Interviewer: A phenylalanine on our target sits cradled against the first helix of the starting binder. The target is a helix-turn-helix domain-containing protein from Providencia, and the binder is a 64-residue minibinder.

Target sequence: MDSAEENKFVNISYPISEFAYEIGREIYRLRKAKGITGKELAKMLKVSQQQITRYERGVCYMNFDTFLLSLFYLDENFDGFFFKVWGNLSKKNTTKYRKYGSVFNSLKIINEFSEHFSESFCKSK

Starting binder: SEAEIYATMEDIFDAVQAYMDVLDLGEGEDAQRELARLERELDSLFPKLERLFAEYRREQAAQQ

Predicted complex (target, then binder):
């Protein structure tokens, strides 16, 4: 393990998985395409700018509320987002991820309500 | 209800993330057991969500 004394001066944050990494990369890509800074997205999601960086590097997952709101502000639907994530994973290891594409397809059922809950999110706060 | 739909969507979201984490990092018998458990959980959750959506749609249609 390199977390000992040898690397105490390096702030290294590892993604928790390839899935988390590709989610974060896609969030970053969408944000940049919209011209939204990490600081602006943090304000929109009511989290710190440091937390946006952690999400974008795949160090942690967003909770469901924050994730839905992020897609709302980034103008992306649930199945479109995960289709891109799955596509990126499949390019890295087609055999490993190919047979699990059906799990991502099943996420399409969430689309119908995801925008509804994103818009109504402020009502519960 | 909307609350049940939301909670079920969140459960699915969490289960998919756990599934992909185990798939990515999993090895041996423990990983395969956990993948099977998560598959069973998802097999229960998706039909539950479909039923909840169907009820929600009927309730909305009845409240004209």
């Amino acid at each position: 393990m390199d977390s000992a004394e040898e690397n105490k001066f390096v702030n290294i944050s590892y993604p928790i998985s390839e899935f988390a990494y590709e989610i974060g990369r896609e969030i970053y890509r969408l944000r940049k395409a919209k011209g939204i800074t990490g600081k602006e997205l943090a304000k929109m999601l009511k989290v710190s700018q440091q937390q946006i960086t952690r999400y974008e590097r795949g160090v942690c997952y967003m909770n469901f509320d924050t994730f839905l709101l992020s897609l709302f502000y980034l103008d992306e639907n649930f199945d479109g987002f995960f289709f891109k994530v799955w596509g990126n994973l499949s390019k890295k290891n087609t055999t490993k991820y190919r047979k699990y594409g059906s799990v991502f397809n099943s996420l399409k059922i969430i689309n119908e309500f995801s925008e509804h809950f994103s818009e109504s999110f402020c009502k519960s706060k | 209800s909307e609350a049940e739909i939301y909670a079920t969507m969140e459960d699915i979201f969490d289960a998919v993330q756990a599934y992909m984490d185990v798939l990515d990092l999993g090895e041996g018998e423990d990983a395969q057991r956990e993948l099977a458990r998560l598959e069973r959980e998802l097999d229960s959750l998706f039909p539950k969500l479909e039923r909840l959506f169907a009820e929600y749609r009927r309730e909305q249609a009845a409240q004209q």

How do we judge mutations around that residue, the target's F64, and elsewhere?

Designer: Each design mutates the binder and is compared with the template, the best design so far. Every structure and every effect on binding comes from a computational prediction, and none is measured.

Interviewer: What happens with M9F in helix 1 and E50M in helix 2?

Designer: Predicted affinity is lower. The flexible M9 fits among target F64, I110, F113, S114 and F117, whereas phenylalanine keeps only F64 and F117 and adds F78. Position 50 also loses target I109, so either mutation could be responsible.

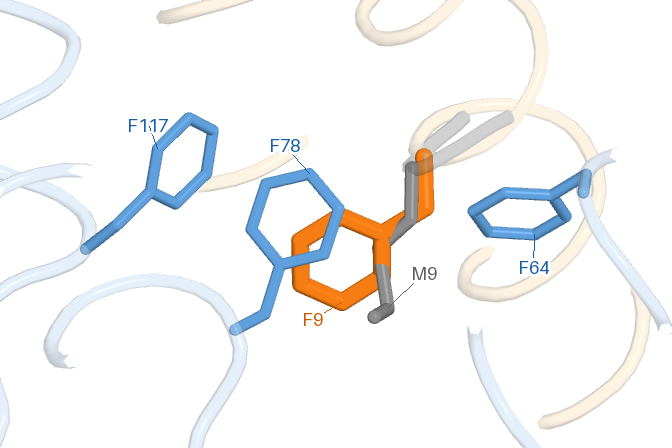
M9F near target F64, F78 and F117, with the old binder laid onto the new pose, the old side chain gray, the new one orange and target residues blue. These views use one predicted model apiece and draw its polar contacts as dashes; the text counts only contacts that most of the models share.

Interviewer: And E2Y, at the start of helix 1?

Designer: It leaves predicted affinity about the same, so the template stands. Tyrosine still rests on target F117 but gives up the hydrogen bond to H116, which suggests that bond is dispensable.

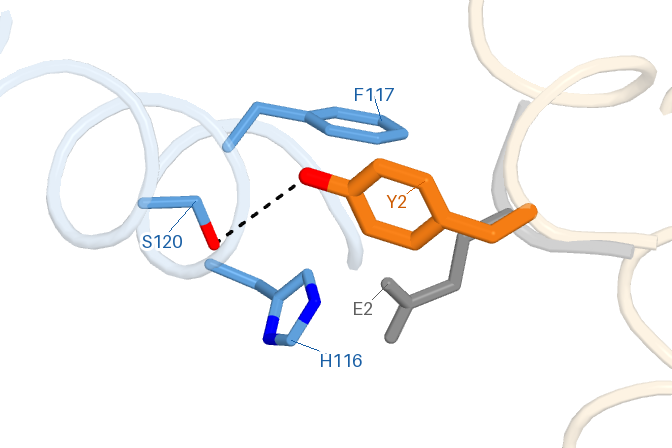
E2Y beside target H116, F117 and S120.

Interviewer: What about D24E with F46K and E50K?

Designer: Predicted affinity hardly moves, and none is kept. The longer E24 retains the salt bridge to target K96 but loses its hydrogen bonds. Both lysines preserve contact with target I109, plausibly through their hydrocarbon stems.

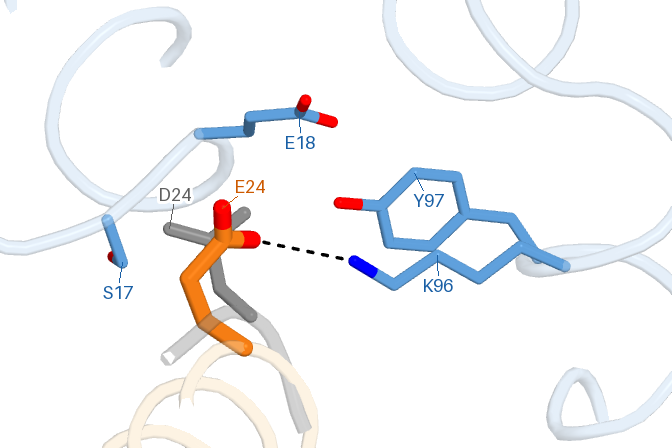
D24E among target S17, E18, K96 and Y97.

Interviewer: How does Y6S fare?

Designer: This design has lower predicted affinity. The tyrosine, early in helix 1, lies against target F64, L68 and F117 and hydrogen-bonds to D65. Serine only grazes the surface, and is probably too short to do either job.

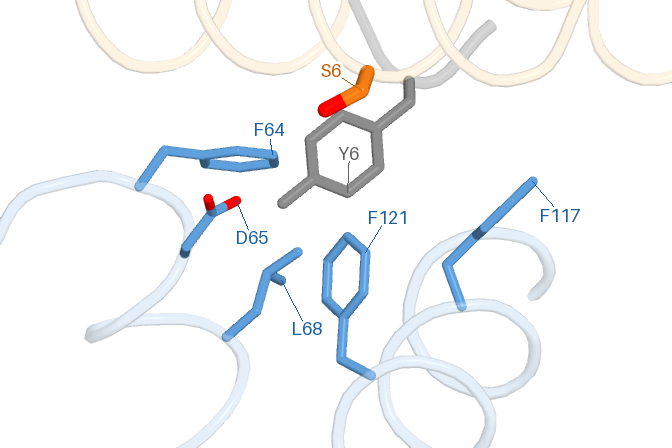
Y6S with target F64, D65, L68, F117 and F121.

Interviewer: Suppose we combine M9F, Q17L and M20Y in helix 1.

Designer: Predicted affinity is far lower. In the template, M9 sits in its hydrophobic cluster, Q17 meets target Y61, and M20 fits among target F19, Y97 and F104. Rings may crowd the methionine sites, but the variant has no reliable placement, so its contacts cannot tell us.

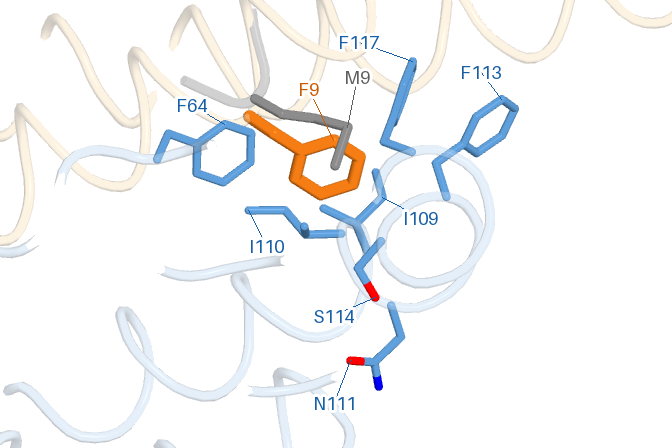
M9F, with the variant laid onto the earlier pose, near target F64, I110, F113 and F117.

Interviewer: And L23R, L25V and L49M?

Designer: They give much lower predicted affinity, and the binding geometry is uncertain. In the template, L23 leans on target Y97 and Y100, L49 touches target I109, and L25 has no stable partner. A charge at position 23 may suit that aromatic patch poorly, though this design cannot isolate it.

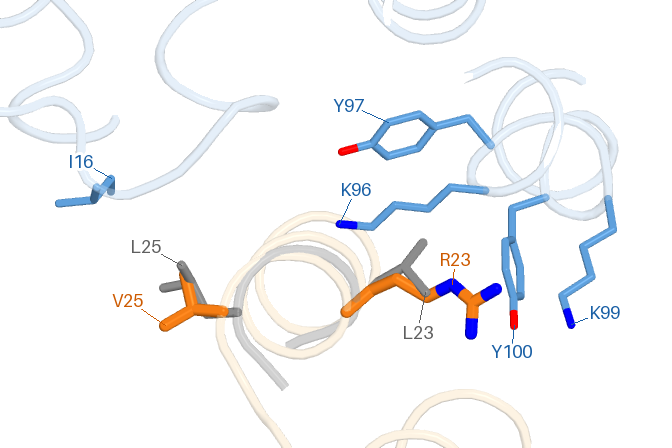
L23R and L25V, with the variant laid onto the earlier pose, near target I16, K96, Y97, K99 and Y100.

Interviewer: What does R57P do, late in helix 2?

Designer: Predicted affinity is essentially unchanged, and arginine stays. The salt bridge to target E112 disappears, while binder Y56 gains a hydrogen bond to target H116. Proline usually disrupts helices, but perhaps matters less this near the end.

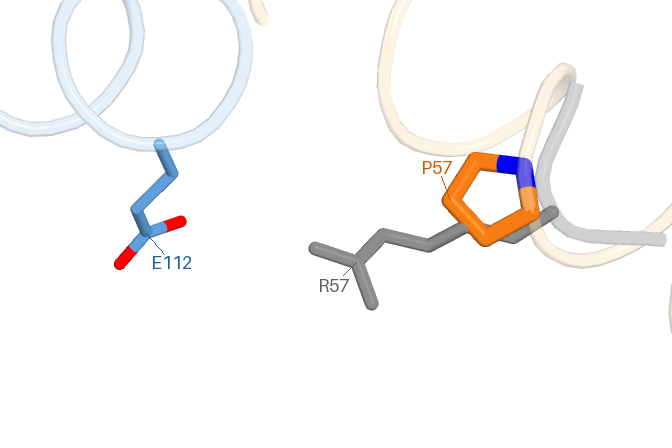
R57P opposite target E112.

Interviewer: And D14Y, midway along helix 1?

Designer: Predicted affinity is higher, making this the template. The aspartate has no consistent partner, whereas tyrosine reaches target N63 and F64 and hydrogen-bonds to the F64 backbone. A long ring with a polar tip apparently turns an idle position into interface.

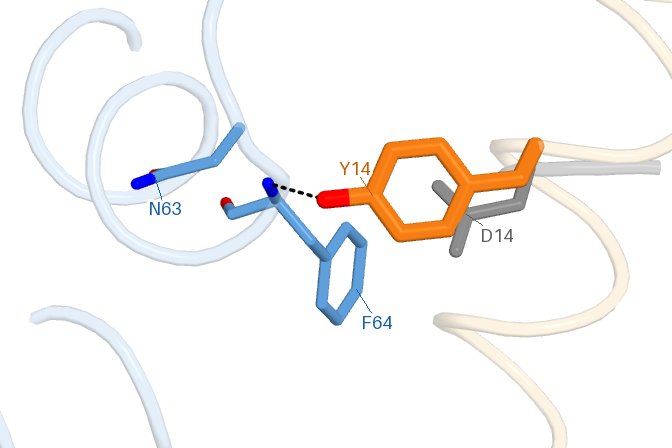
D14Y beside target N63 and F64.

Interviewer: How about D21Y with E39F?

Designer: The pair lowers predicted affinity. Binder D21 hydrogen-bonds to target S17 and Y61, and E39 in helix 2 forms a salt bridge with target K99. The replacement rings merely brush the target, seemingly trading polar pairings for very little.

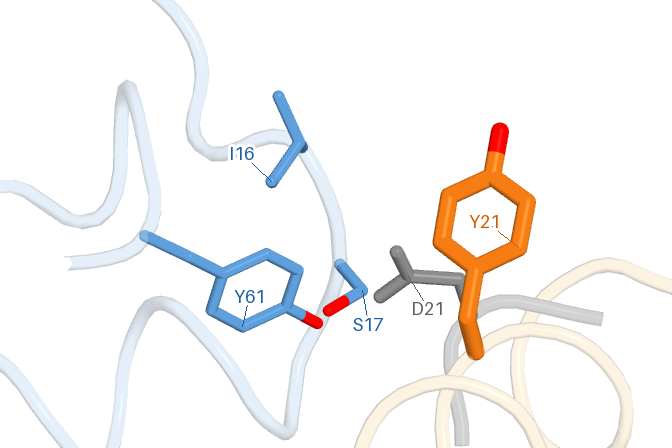
D21Y near target I16, S17 and Y61.

Interviewer: What comes of E2D and F53L?

Designer: Predicted affinity is similar, so neither is carried forward. Position 2 loses its hydrogen bond to target H116. Leucine at 53 lets go of target E112 but still covers I109 and F113, so a ring seems unnecessary there.

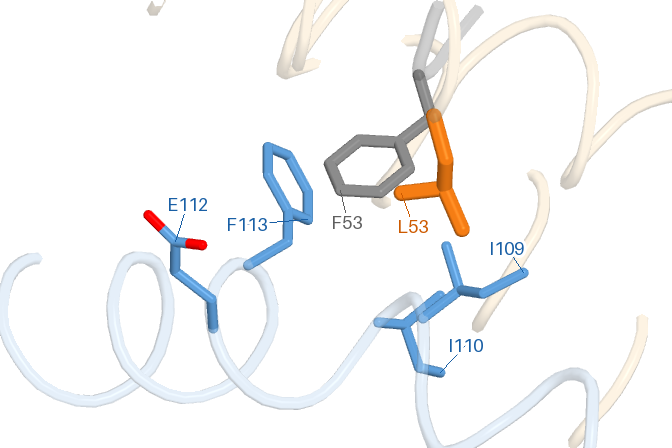
F53L with target I109, I110, E112 and F113.

Interviewer: And F13I, D21L and E50K together?

Designer: Here predicted affinity is far lower. Position 13 keeps target F64 and exchanges F67 for F78 and F82. Leucine at 21 cannot hydrogen-bond to target S17 and Y61, and position 50 leaves target I109. Losing those bonds echoes D21Y, although the blame may be shared.

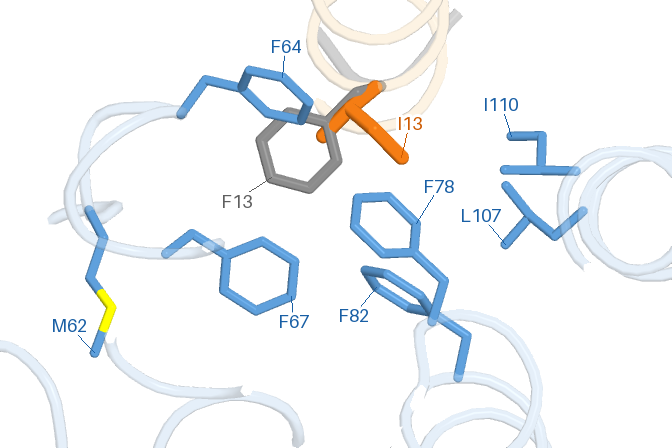
F13I among target residues including F64, F67, F78 and F82.

Interviewer: What about F13Y with Y19L?

Designer: Predicted affinity is higher, and both join the template. Binder Y13 keeps target F64 and F67, adds F78 and F82, and hydrogen-bonds to the backbone of M62. Leucine at 19 touches target Y100, as the tyrosine does. The added hydroxyl at 13 is a tempting explanation, but neither mutation appears alone.

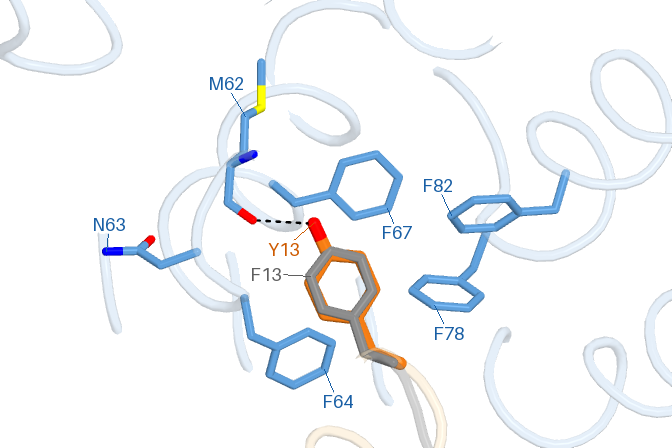
F13Y with target M62, N63, F64, F67, F78 and F82.

Interviewer: How do E10F, E50D and F53I fare?

Designer: They bring higher predicted affinity, and this design becomes the template. Their partners stay the same: target F64 for position 10, I109 for 50, and I109 and F113 for 53. Binder Y6 also regains a hydrogen bond to target D65 that the previous template lacks. Phenylalanine plausibly suits target F64 better than a charged glutamate, but the contacts do not settle the credit.

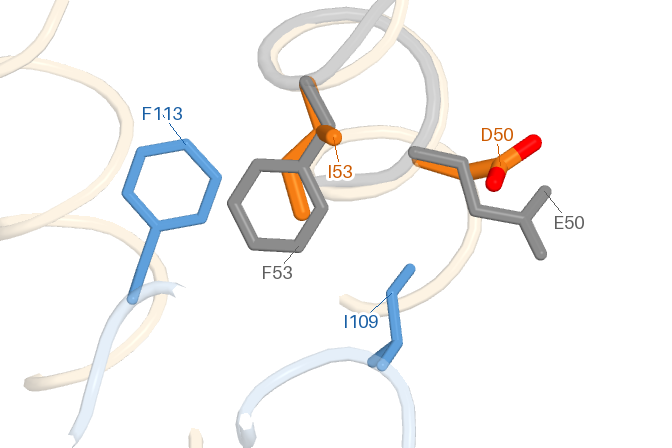
F53I and E50D against target I109 and F113.

Interviewer: Then what does F10L do?

Designer: Predicted affinity stays roughly level, and F10 remains. Leucine also lies against target F64, although binder Y14 stops packing there. Either hydrophobic side chain seems to serve.

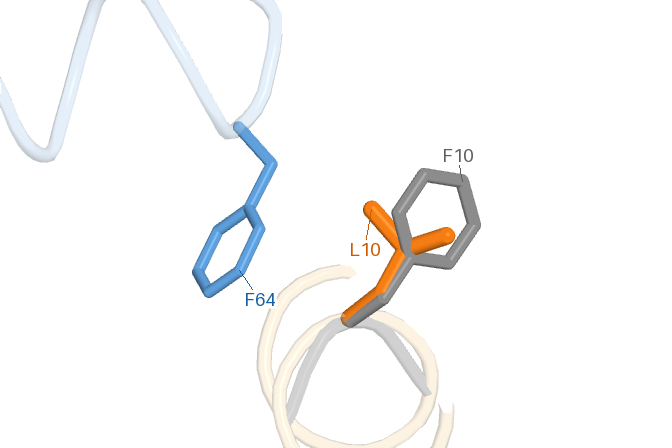
F10L beside target F64.

Interviewer: And I12K, in helix 1?

Designer: That single mutation makes predicted affinity far lower. Isoleucine sits against target I110, while lysine only skims L107. Binder M9 also loses target I110, and binder F46 and L49 lose target I109. A charge in this hydrophobic seam probably unsettles the packing of both helices.

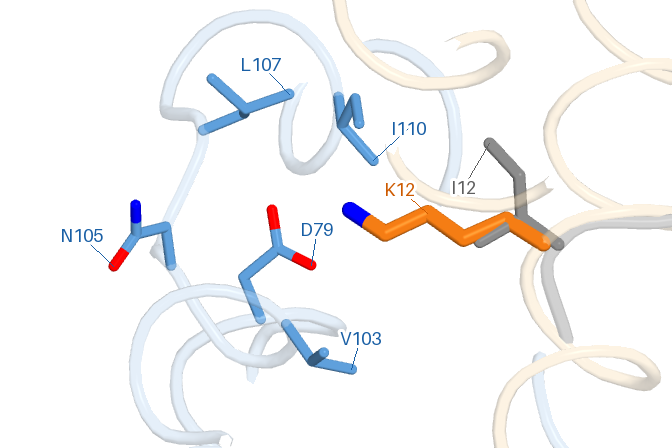
I12K near target D79, V103, N105, L107 and I110.

Interviewer: What about L49V, in helix 2?

Designer: There is little change in predicted affinity, so leucine stays. Valine touches target I110 instead of I109, and binder D50 loses I109 too. The position appears to tolerate a smaller hydrophobic residue.

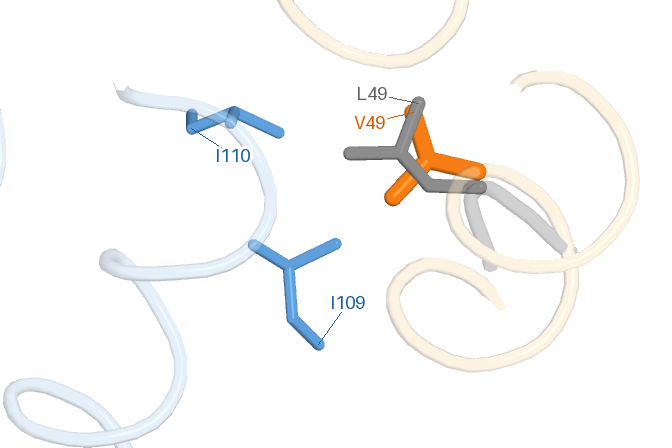
L49V with target I109 and I110.

Interviewer: And L19Y, D24E and L25N?

Designer: Predicted affinity is lower. Position 19 still meets target Y100, E24 adds a hydrogen bond to the backbone of target F19, and position 25 goes from glancing contact to bonding with the backbone of target I16. However, binder V16 and M20 lose target F104, and binder L23 loses target Y100. That lost packing may outweigh the new bonds.

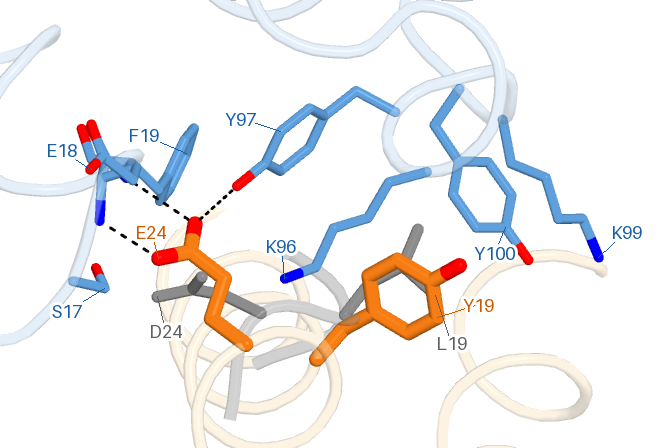
D24E and L19Y near target S17, E18, F19, K96, Y97, K99 and Y100.

Interviewer: Which design ranks best overall?

Designer: The one carrying E10F, F13Y, D14Y, Y19L, E50D and F53I. Its predicted affinity is far higher than the starting binder's, and its interface is modelled with confidence.

Final binder: SEAEIYATMFDIYYAVQALMDVLDLGEGEDAQRELARLERELDSLFPKLDRLIAEYRREQAAQQ

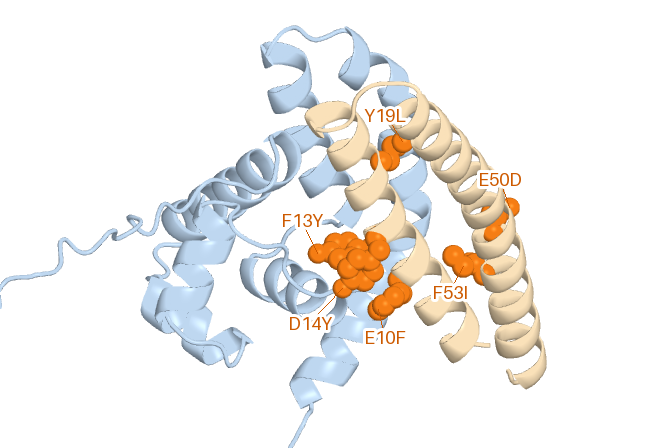
The whole final complex, with the target pale blue, the binder pale orange and side chains that differ from the start as orange spheres.

Interviewer: So what does this target want from a binder?

Designer: The predictions favor surrounding target F64 and its aromatic neighbors with large side chains from helix 1. That means tyrosines at 6, 13 and 14, which both pack and hydrogen-bond, a flexible methionine at 9, and phenylalanine or leucine at 10. Isoleucine at 12 covers target I110. Single mutations give the clearest support for binder Y6, I12 and Y14.

Farther along, the favored design sets hydrophobic residues at 16, 19, 20 and 23 against target F19, Y97, Y100 and F104, with aspartates at 21 and 24 supplying hydrogen bonds. Helix 2 covers target I109 and F113, accepting smaller hydrophobic residues at 49 and 53. Binder positions 2 and 57 look tolerant.

The predictions argue against lysine at 12 and serine at 6. Less certainly, since those mutations come in combinations, they also disfavor rings at 9 or 20, arginine at 23, and tyrosine or leucine at 21.